# Fitting a minibinder to a Clostridium acetyltransferase

How does a small protein hold on to a surface that is both oily and polar? Our target, an acetyltransferase from Clostridium, presents aromatic rings and leucines interspersed with charged side chains and exposed backbone. Covering the oily groups releases water, but burying a polar group without a partner carries a cost. Our binder meets this surface with two helices and a long loop.

Every structure and every effect on binding here comes from computation, not measurement.

Here is the target: MIQNNRIYDRSKVIVEVIKEHELKECCFRLFQSDFGKMYYPTYKTVLEILKKAYRKNNIFVAKMDNAMLGFMWFSMDGVFSKFPYLNMLFVFPEFRESGIGRCLLNFFENMVCKESKIPKIKIFLLVKSSNTMALKLYLNSGYRELYTFEGLFRKKIDEILMIKEIINNK

And here is the starting binder: MTKEELKEAKKAKARALVAELRELLGPDPKETASLDRLEAQLLDAIGKGESFPKVNLWSDPDEDGQPPAQ

A model of the two together, with the target as the first chain:
């Protein structure tokens, strides 16, 4: 008998802008994850980061039946003065390997196409070099490695800069 | 590979990164100056053997210069 709590009907997943009362859950999930362990020692610091992003309306939440599945945060002129940048894409651990990460990544790319209006758009992200699951997602999605920054944010944690060109058919 | 050979290989990769970024950004003097600073920062950190370079990739580093979560 197979009981599968990790198979979700993705046709019921919505992605929408984060609401203020949802920030604390996103913050707690980040703080309890490897992100908190590796980068930030306090919940308050993580919350301040998310509040700044919230004030710019740049955080979007994946939901199913009113339950949060994960979130992403992006900036249209995030890097090198003019390129879209995916700041964070975080799927809550219990929903990993269910297509939610790809759903959020597709949403990011669609939003970039709507906002940019040019025919060819270069987009960027950073991924921790040891995060093989995320790296696989991005490679399979057409991103390529551009450069590895040794210790960009923290000593002994390397970050890979990745780039993709997307074709804007609209 | 010797320590010196490793540093030169890392410098070559840093120069290749900046060369590709110059191609993407074009000749705008403001952006060219920013890339010159990035290149200098990378080469200096590599030469000193430092693993926490003082580089800025972001238009708004206070908001966008946070570590990623995935």
């Amino acid at each position: 008998m197979i009981q599968n709590n990790r198979i979700y009907d993705r046709s019921k997943v919505i992605v929408e802008v984060i609401k203020e009362h949802e920030l604390k859950e996103c913050c707690f999930r980040l703080f309890q994850s490897d992100f908190g362990k590796m980068y930030y020692p306090t919940y308050k610091t993580v919350l301040e980061i998310l509040k700044k992003a919230y004030r710019k309306n740049n955080i979007f939440v994946a939901k199913m039946d009113n339950a949060m599945l994960g979130f992403m945060w992006f900036s249209m002129d995030g890097v090198f003065s003019k390129f879209p940048y995916l700041n964070m894409l975080f799927v809550f651990p219990e929903f990993r390997e269910s297509g939610i990460g790809r759903c959020l990544l597709n949403f990011f790319e669609n939003m970039v196409c709507k906002e940019s209006k040019i025919p060819k758009i270069k987009i960027f992200l950073l991924v921790k070099s040891s995060n093989t699951m995320a790296l696989k997602l991005y490679l399979n999605s057409g991103y390529r490695e551009l450069y590895t920054f040794e210790g960009l944010f923290r000593k002994k944690i390397d970050e890979i800069l990745m780039i993709k060109e997307i074709i804007n058919n609209k | 590979m010797t320590k010196e050979e490793l540093k030169e290989a890392k410098k070559a990769k840093a120069r290749a990164l900046v060369a590709e970024l110059r191609e993407l950004l074009g000749p705008d003097p403001k952006e060219t100056a920013s890339l010159d600073r990035l290149e200098a920062q990378l080469l200096d950190a590599i030469g000193k053997g430092e693993s926490f370079p003082k580089v800025n990739l972001w238009s708004d580093p206070d908001e966008d210069g946070q570590p990623p979560a995935q």

Each trial makes one substitution in the best binder so far, which we call the incumbent.

## The long loop near target L152 and F153

Trial 1 is G65->A, at a loop glycine that only grazes target F153. Compared with the incumbent, it is predicted to preserve affinity. Alanine makes the same glancing contact, so there seems to be room for a methyl group but little for it to do. We keep the starting design.

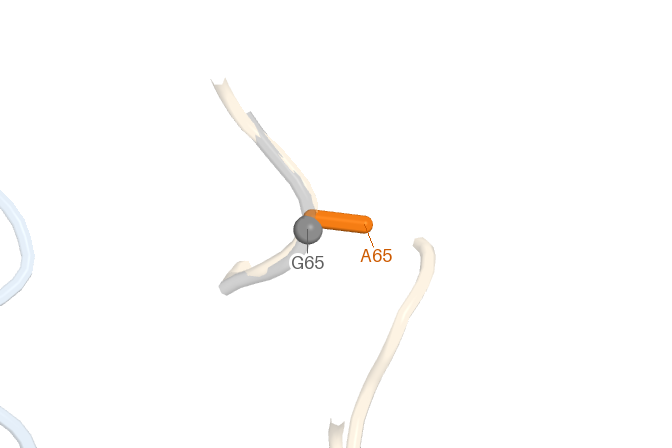
G65->A, with the old residue gray and the new one orange; target residues, blue in the close-ups, are too distant to appear here. Throughout, dashed lines are the polar contacts of just the one model drawn; some don't hold up in repeat predictions, and the text doesn't count them.

Trial 2, G65->Y, puts an aromatic ring at that same spot beside target F153. It is expected to impair binding. Tyrosine lies against target F153 and R154, but the binder's neighboring D64 loses its hydrogen bonds to target S75 and N87. Since alanine is tolerated, the likely trouble is bulk that rearranges the loop. Glycine stays.

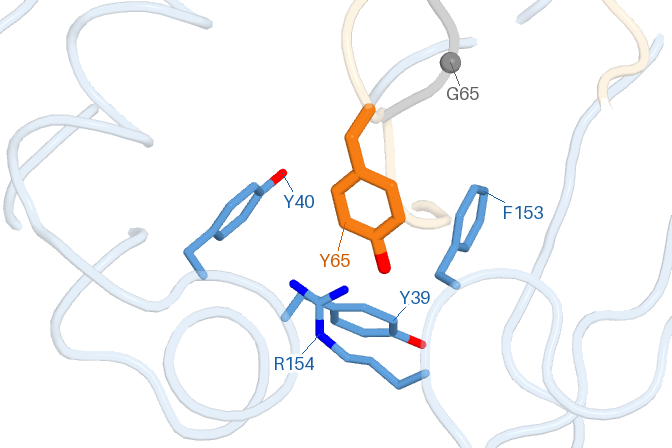
G65->Y with target Y39, Y40, F153 and R154.

In trial 3, V55->M lengthens a loop residue that brushes target L152. The variant's modelled binding parallels the incumbent's. Methionine finds no lasting partner on the target, which may be why the added length brings nothing, and we keep valine.

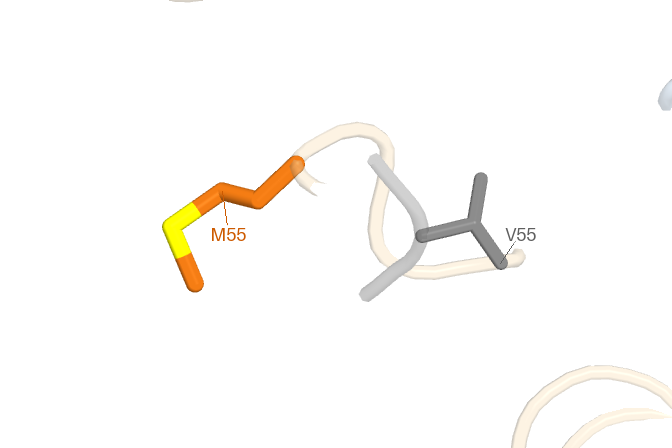
V55->M, with the old binder laid onto the new pose.

## The helices over target Y147, F149 and F80

For trial 4 we assess L17->F, where the first helix rests a leucine on target L146, Y147 and F149. The binder is predicted to outperform the incumbent. Phenylalanine keeps those partners and also reaches target L161, while some packing shifts elsewhere. The broader ring plausibly covers this hydrophobic face of the target's strands more fully. We carry F17 forward.

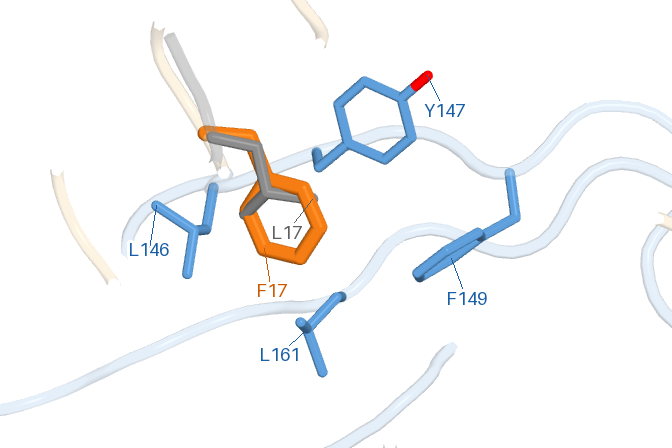
L17->F with target L146, Y147, F149 and L161.

Trial 5 moves one turn back to K13->R, where lysine scarcely reaches target Y147. The substitution is predicted to preserve the incumbent's affinity. Arginine settles against that ring, as its flat guanidinium group often does, but binder S59 loses a hydrogen bond to target S81. Gains and losses may cancel, and lysine stays.

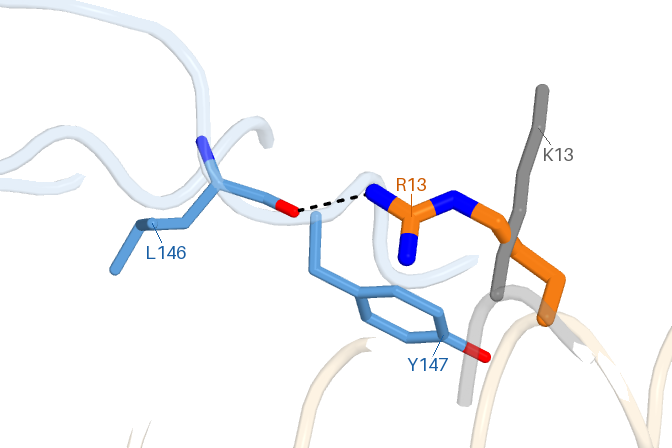
K13->R with target L146 and Y147.

Trial 6, L35->V, shortens a leucine of the second helix that leans on target F80. It makes no difference to the computed binding. Valine has no consistent contact with the target, suggesting that this particular touch on F80 is dispensable. The incumbent stands.

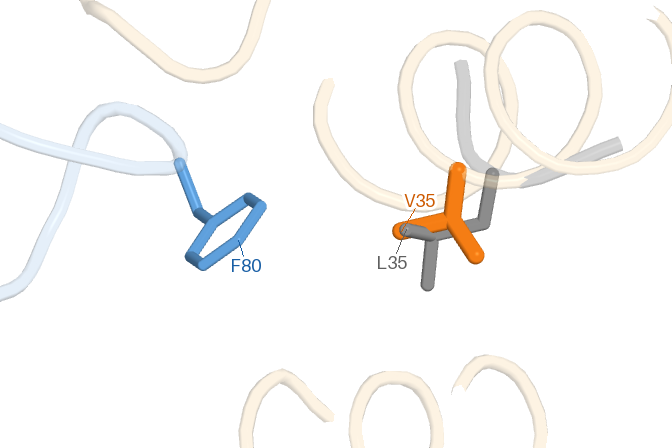
L35->V with target F80.

In trial 7, L42->I moves the branch of a side chain lying against target Y147 and F149. The variant's computed binding parallels the incumbent's. Isoleucine meets the same rings, so either hydrophobic shape appears to serve. We retain leucine.

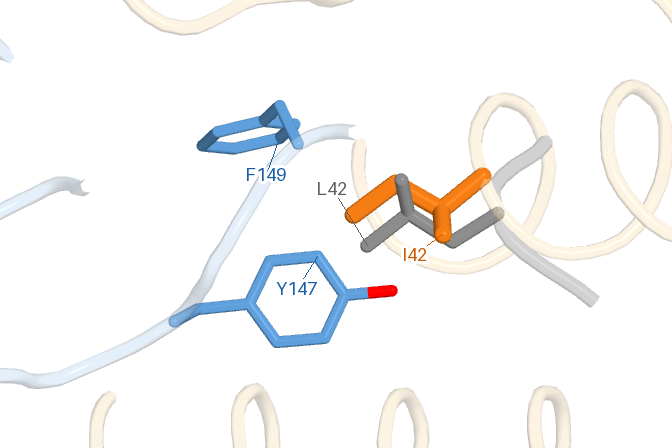
L42->I with target Y147 and F149.

## The loop and the binder's tail

For trial 8 we assess Q66->V, replacing a glutamine that hydrogen-bonds to target Y40 and touches target I49. The binder is expected to perform like the incumbent. Valine gives up the hydrogen bond, keeps I49 and adds target W73. Hydrophobic contact may compensate for the polar one, and glutamine stays.

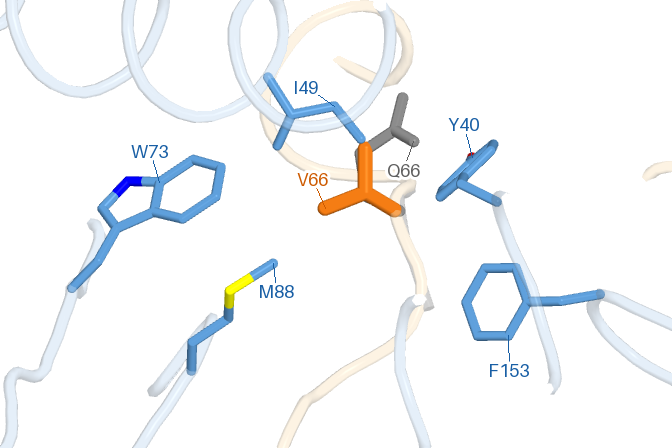
Q66->V with target Y40, I49, W73, M88 and F153.

Trial 9 is Q70->I. This terminal glutamine sits against target A134 and Y138, with hydrogen bonds to target Y138, N131 and the L126 backbone. The substitution is predicted to preserve affinity. Isoleucine loses those bonds but keeps A134, and gains both packing and a backbone hydrogen bond with target L89. The tail apparently has another, comparable way to settle. We keep Q70.

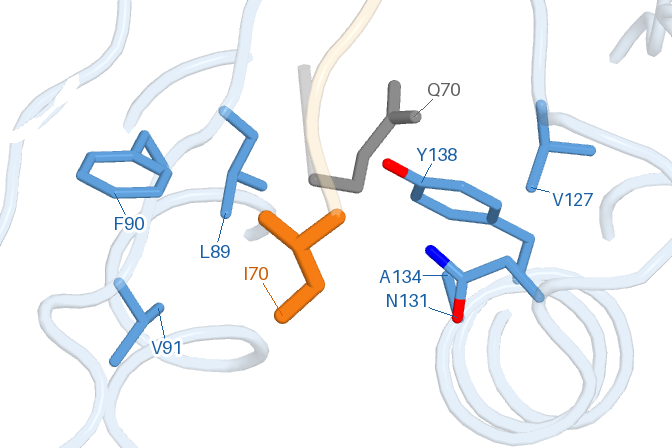
Q70->I with target L89, N131, A134 and Y138 among its neighbors.

Trial 10, P53->R, replaces a loop proline that just skims target L152. It is predicted to improve binding. Arginine makes only faint contact with target G151, L152 and F153, so the contacts do not explain the gain. Removing proline's backbone constraint might help the loop, but that is conjecture. R53 joins F17 in the incumbent.

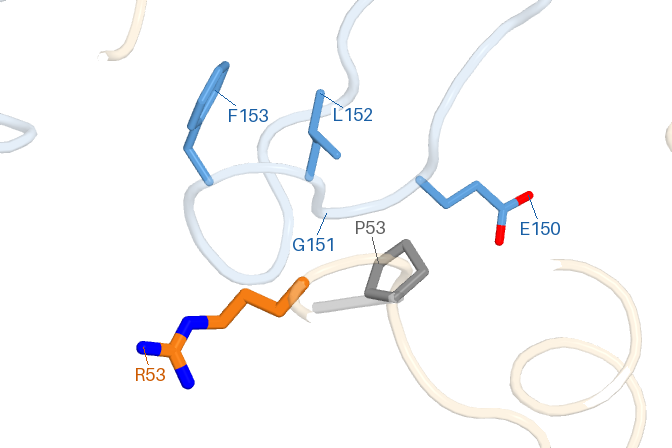
P53->R with target E150, G151, L152 and F153.

In trial 11, S59->L changes a serine that hydrogen-bonds to the target backbone at D77 and S81, and through its own backbone to target G78. The variant's predicted binding falls short of the incumbent's. Leucine touches target F80 but loses all these bonds, and other loop contacts slip too. A branched, oily group likely unseats this stretch of binder backbone. Serine stays.

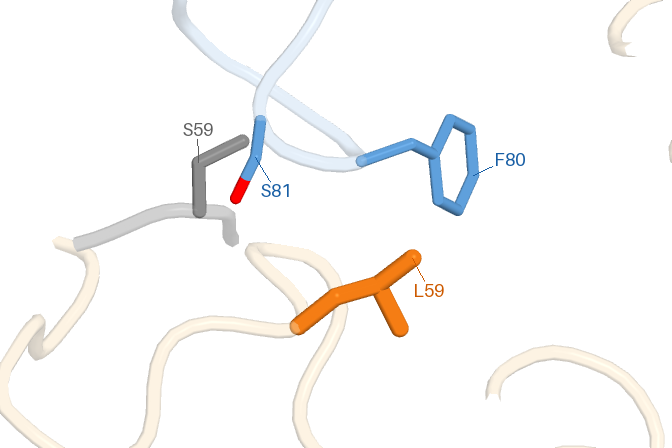
S59->L with target F80 and S81, the old binder laid onto the new pose.

## Around target R144 and the F80 loop

For trial 12 we assess E20->R, reversing the charge of a first-helix glutamate that forms a salt bridge with target R144 and rests on target L146. In the prediction, the binder performs like the incumbent. Arginine keeps the L146 contact without the bridge. Perhaps water competes well for these charges, leaving their pairing worth little. We keep glutamate.

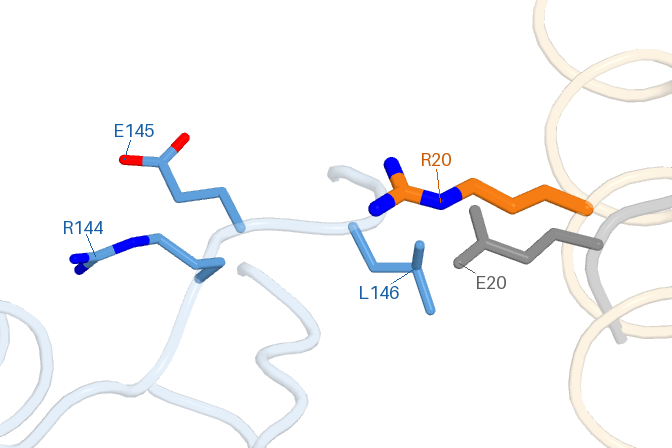
E20->R with target R144, E145 and L146.

Trial 13, S59->Q, returns to the serine bonded to target D77, G78 and S81. Compared with the incumbent, it is predicted to preserve affinity. Glutamine loses the bonds to D77 and S81, but lies against S81 and retains the backbone bond to G78. Set beside leucine, this suggests that a seated backbone matters more than the serine hydroxyl. The incumbent is unchanged.

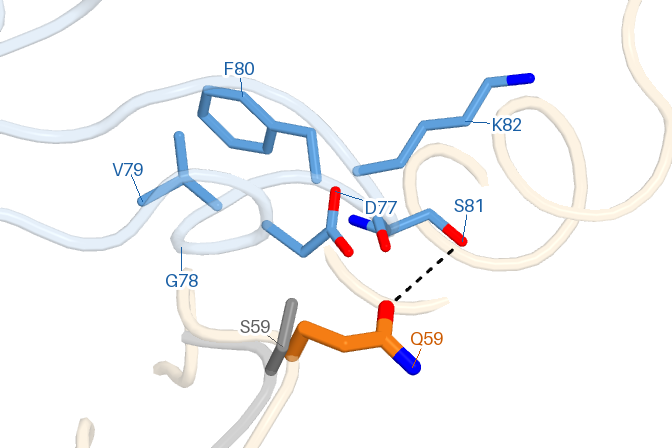
S59->Q with the target loop from D77 to K82.

Trial 14, E31->V, replaces a second-helix glutamate that forms a salt bridge with target K82. It is expected to improve binding. Valine nestles against target K82 and F83, while binder L25 trades its K82 contact for target F80, K122 and F124. Remember that much of a lysine is hydrocarbon: a small nonpolar neighbor may suit it and let the binder close over the nearby rings. We carry V31 forward.

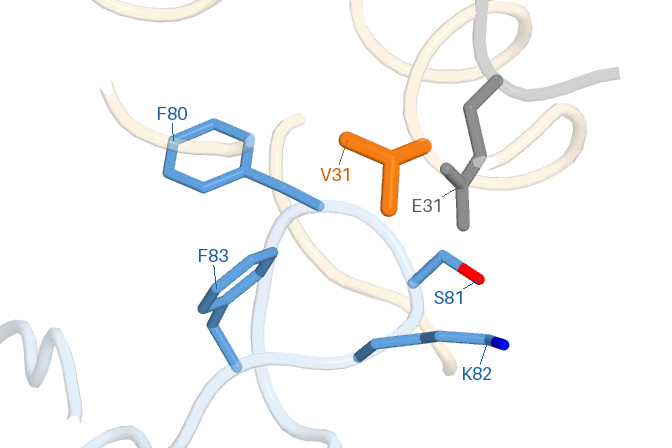
E31->V with target F80, S81, K82 and F83.

In trial 15, S34->A removes the hydroxyl from a helical serine touching target F80. The variant's modelled binding parallels the incumbent's. Alanine touches the same ring, so the hydroxyl seems to matter little. Serine remains.

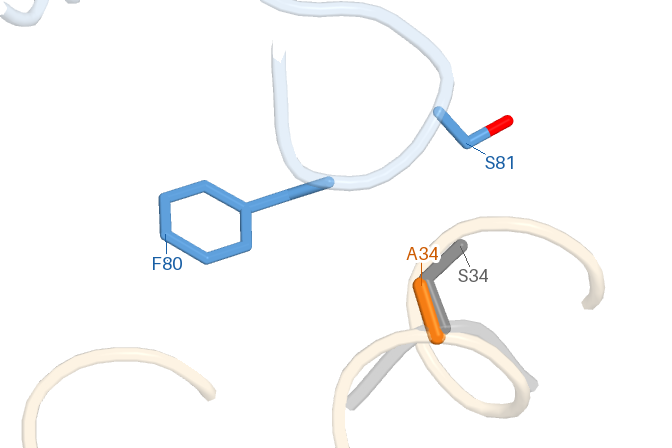
S34->A with target F80 and S81.

## Polar contacts of the loop and first helix

For trial 16 we assess Q66->R, back at the glutamine that bonds to target Y40 and rests on target I49. The binder is expected to perform like the incumbent. Arginine leaves both for target F153, and hydrogen bonds reshuffle along the loop, with binder D64 now holding target N87 through its backbone. As with valine, different contacts seem to serve about equally. We keep glutamine.

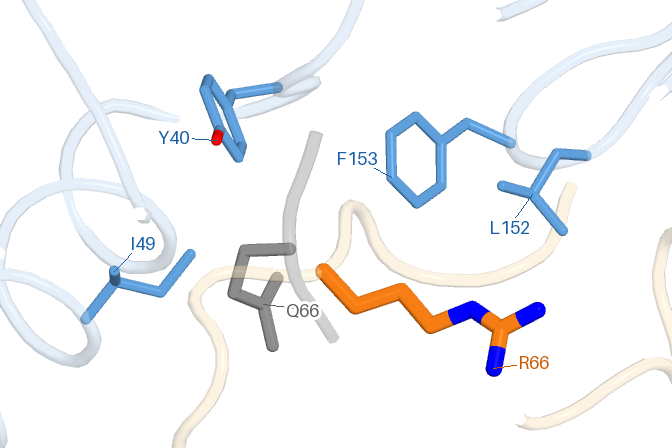
Q66->R with target Y40, I49, L152 and F153.

Trial 17 repeats E20->R, now with V31 in place; the glutamate still pairs with target R144 and touches target L146. The substitution is predicted to preserve affinity. Arginine holds on to L146 while sitting near the like charge of R144. That strengthens the inference that charge counts for little here, and E20 stays.

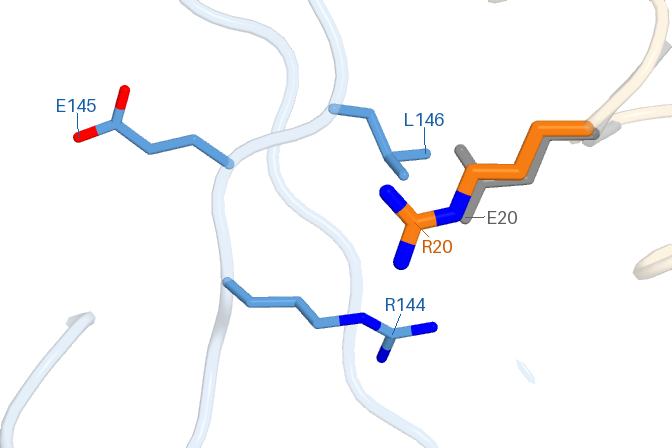
E20->R beside target R144, E145 and L146.

Trial 18, E63->Q, neutralizes a loop glutamate that lies against target K56 in a salt bridge. It is predicted to make no difference to binding. Glutamine stays against K56 and hydrogen-bonds to target S75, while binder Q66 loses its bond to target Y40. This looks like an even exchange, and the incumbent stands.

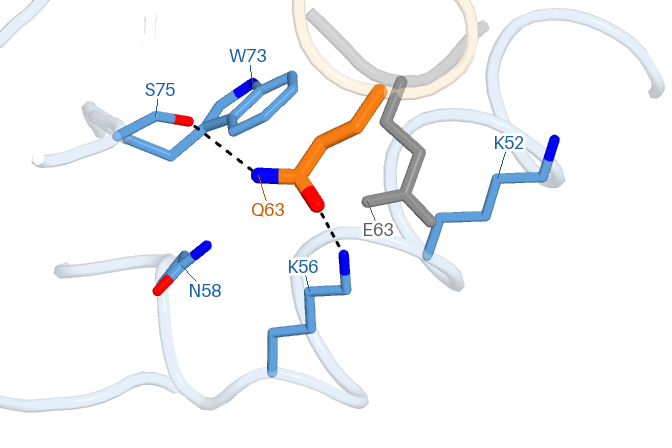
E63->Q with target K52, K56, N58, W73 and S75.

## The whole interface

The best design in the series combines L17->F, P53->R and E31->V. It is predicted to bind far better than the start, and its interface is modelled with confidence.

Here is its sequence: MTKEELKEAKKAKARAFVAELRELLGPDPKVTASLDRLEAQLLDAIGKGESFRKVNLWSDPDEDGQPPAQ

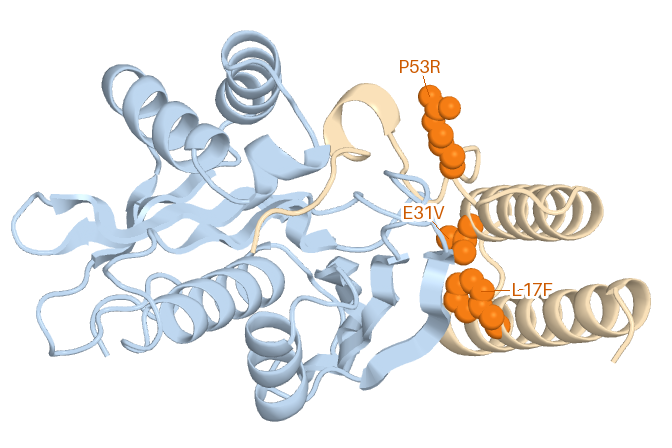
The final complex, with the target pale blue, the binder pale orange and the side chains that differ from the start as orange spheres.

So what does this target want? On the helices, the predictions favor hydrophobic coverage: an aromatic ring at binder position 17 over target L146, Y147, F149 and L161, and a small nonpolar residue at 31 beside target K82 and F83. Binder L21, L25 and L42 fill out that surface. In the loop, the predictions favor arginine over proline at 53, for reasons that remain unclear.

Farther along, binder L57, W58, P67, P68 and A69 supply much of the modelled packing, though no trial varies them. Position 59 appears to want a polar residue that preserves the backbone bond to target G78, and position 65 a small one. Positions 66 and 70 tolerate quite different chemistry, and the salt bridges at 20 and 63 each seem dispensable.

What the predictions disfavor is tyrosine at 65 or leucine at 59, each of which gains a contact while disturbing the loop around it. They favor adding hydrophobic contact from the helices while leaving the loop's backbone seated against the target.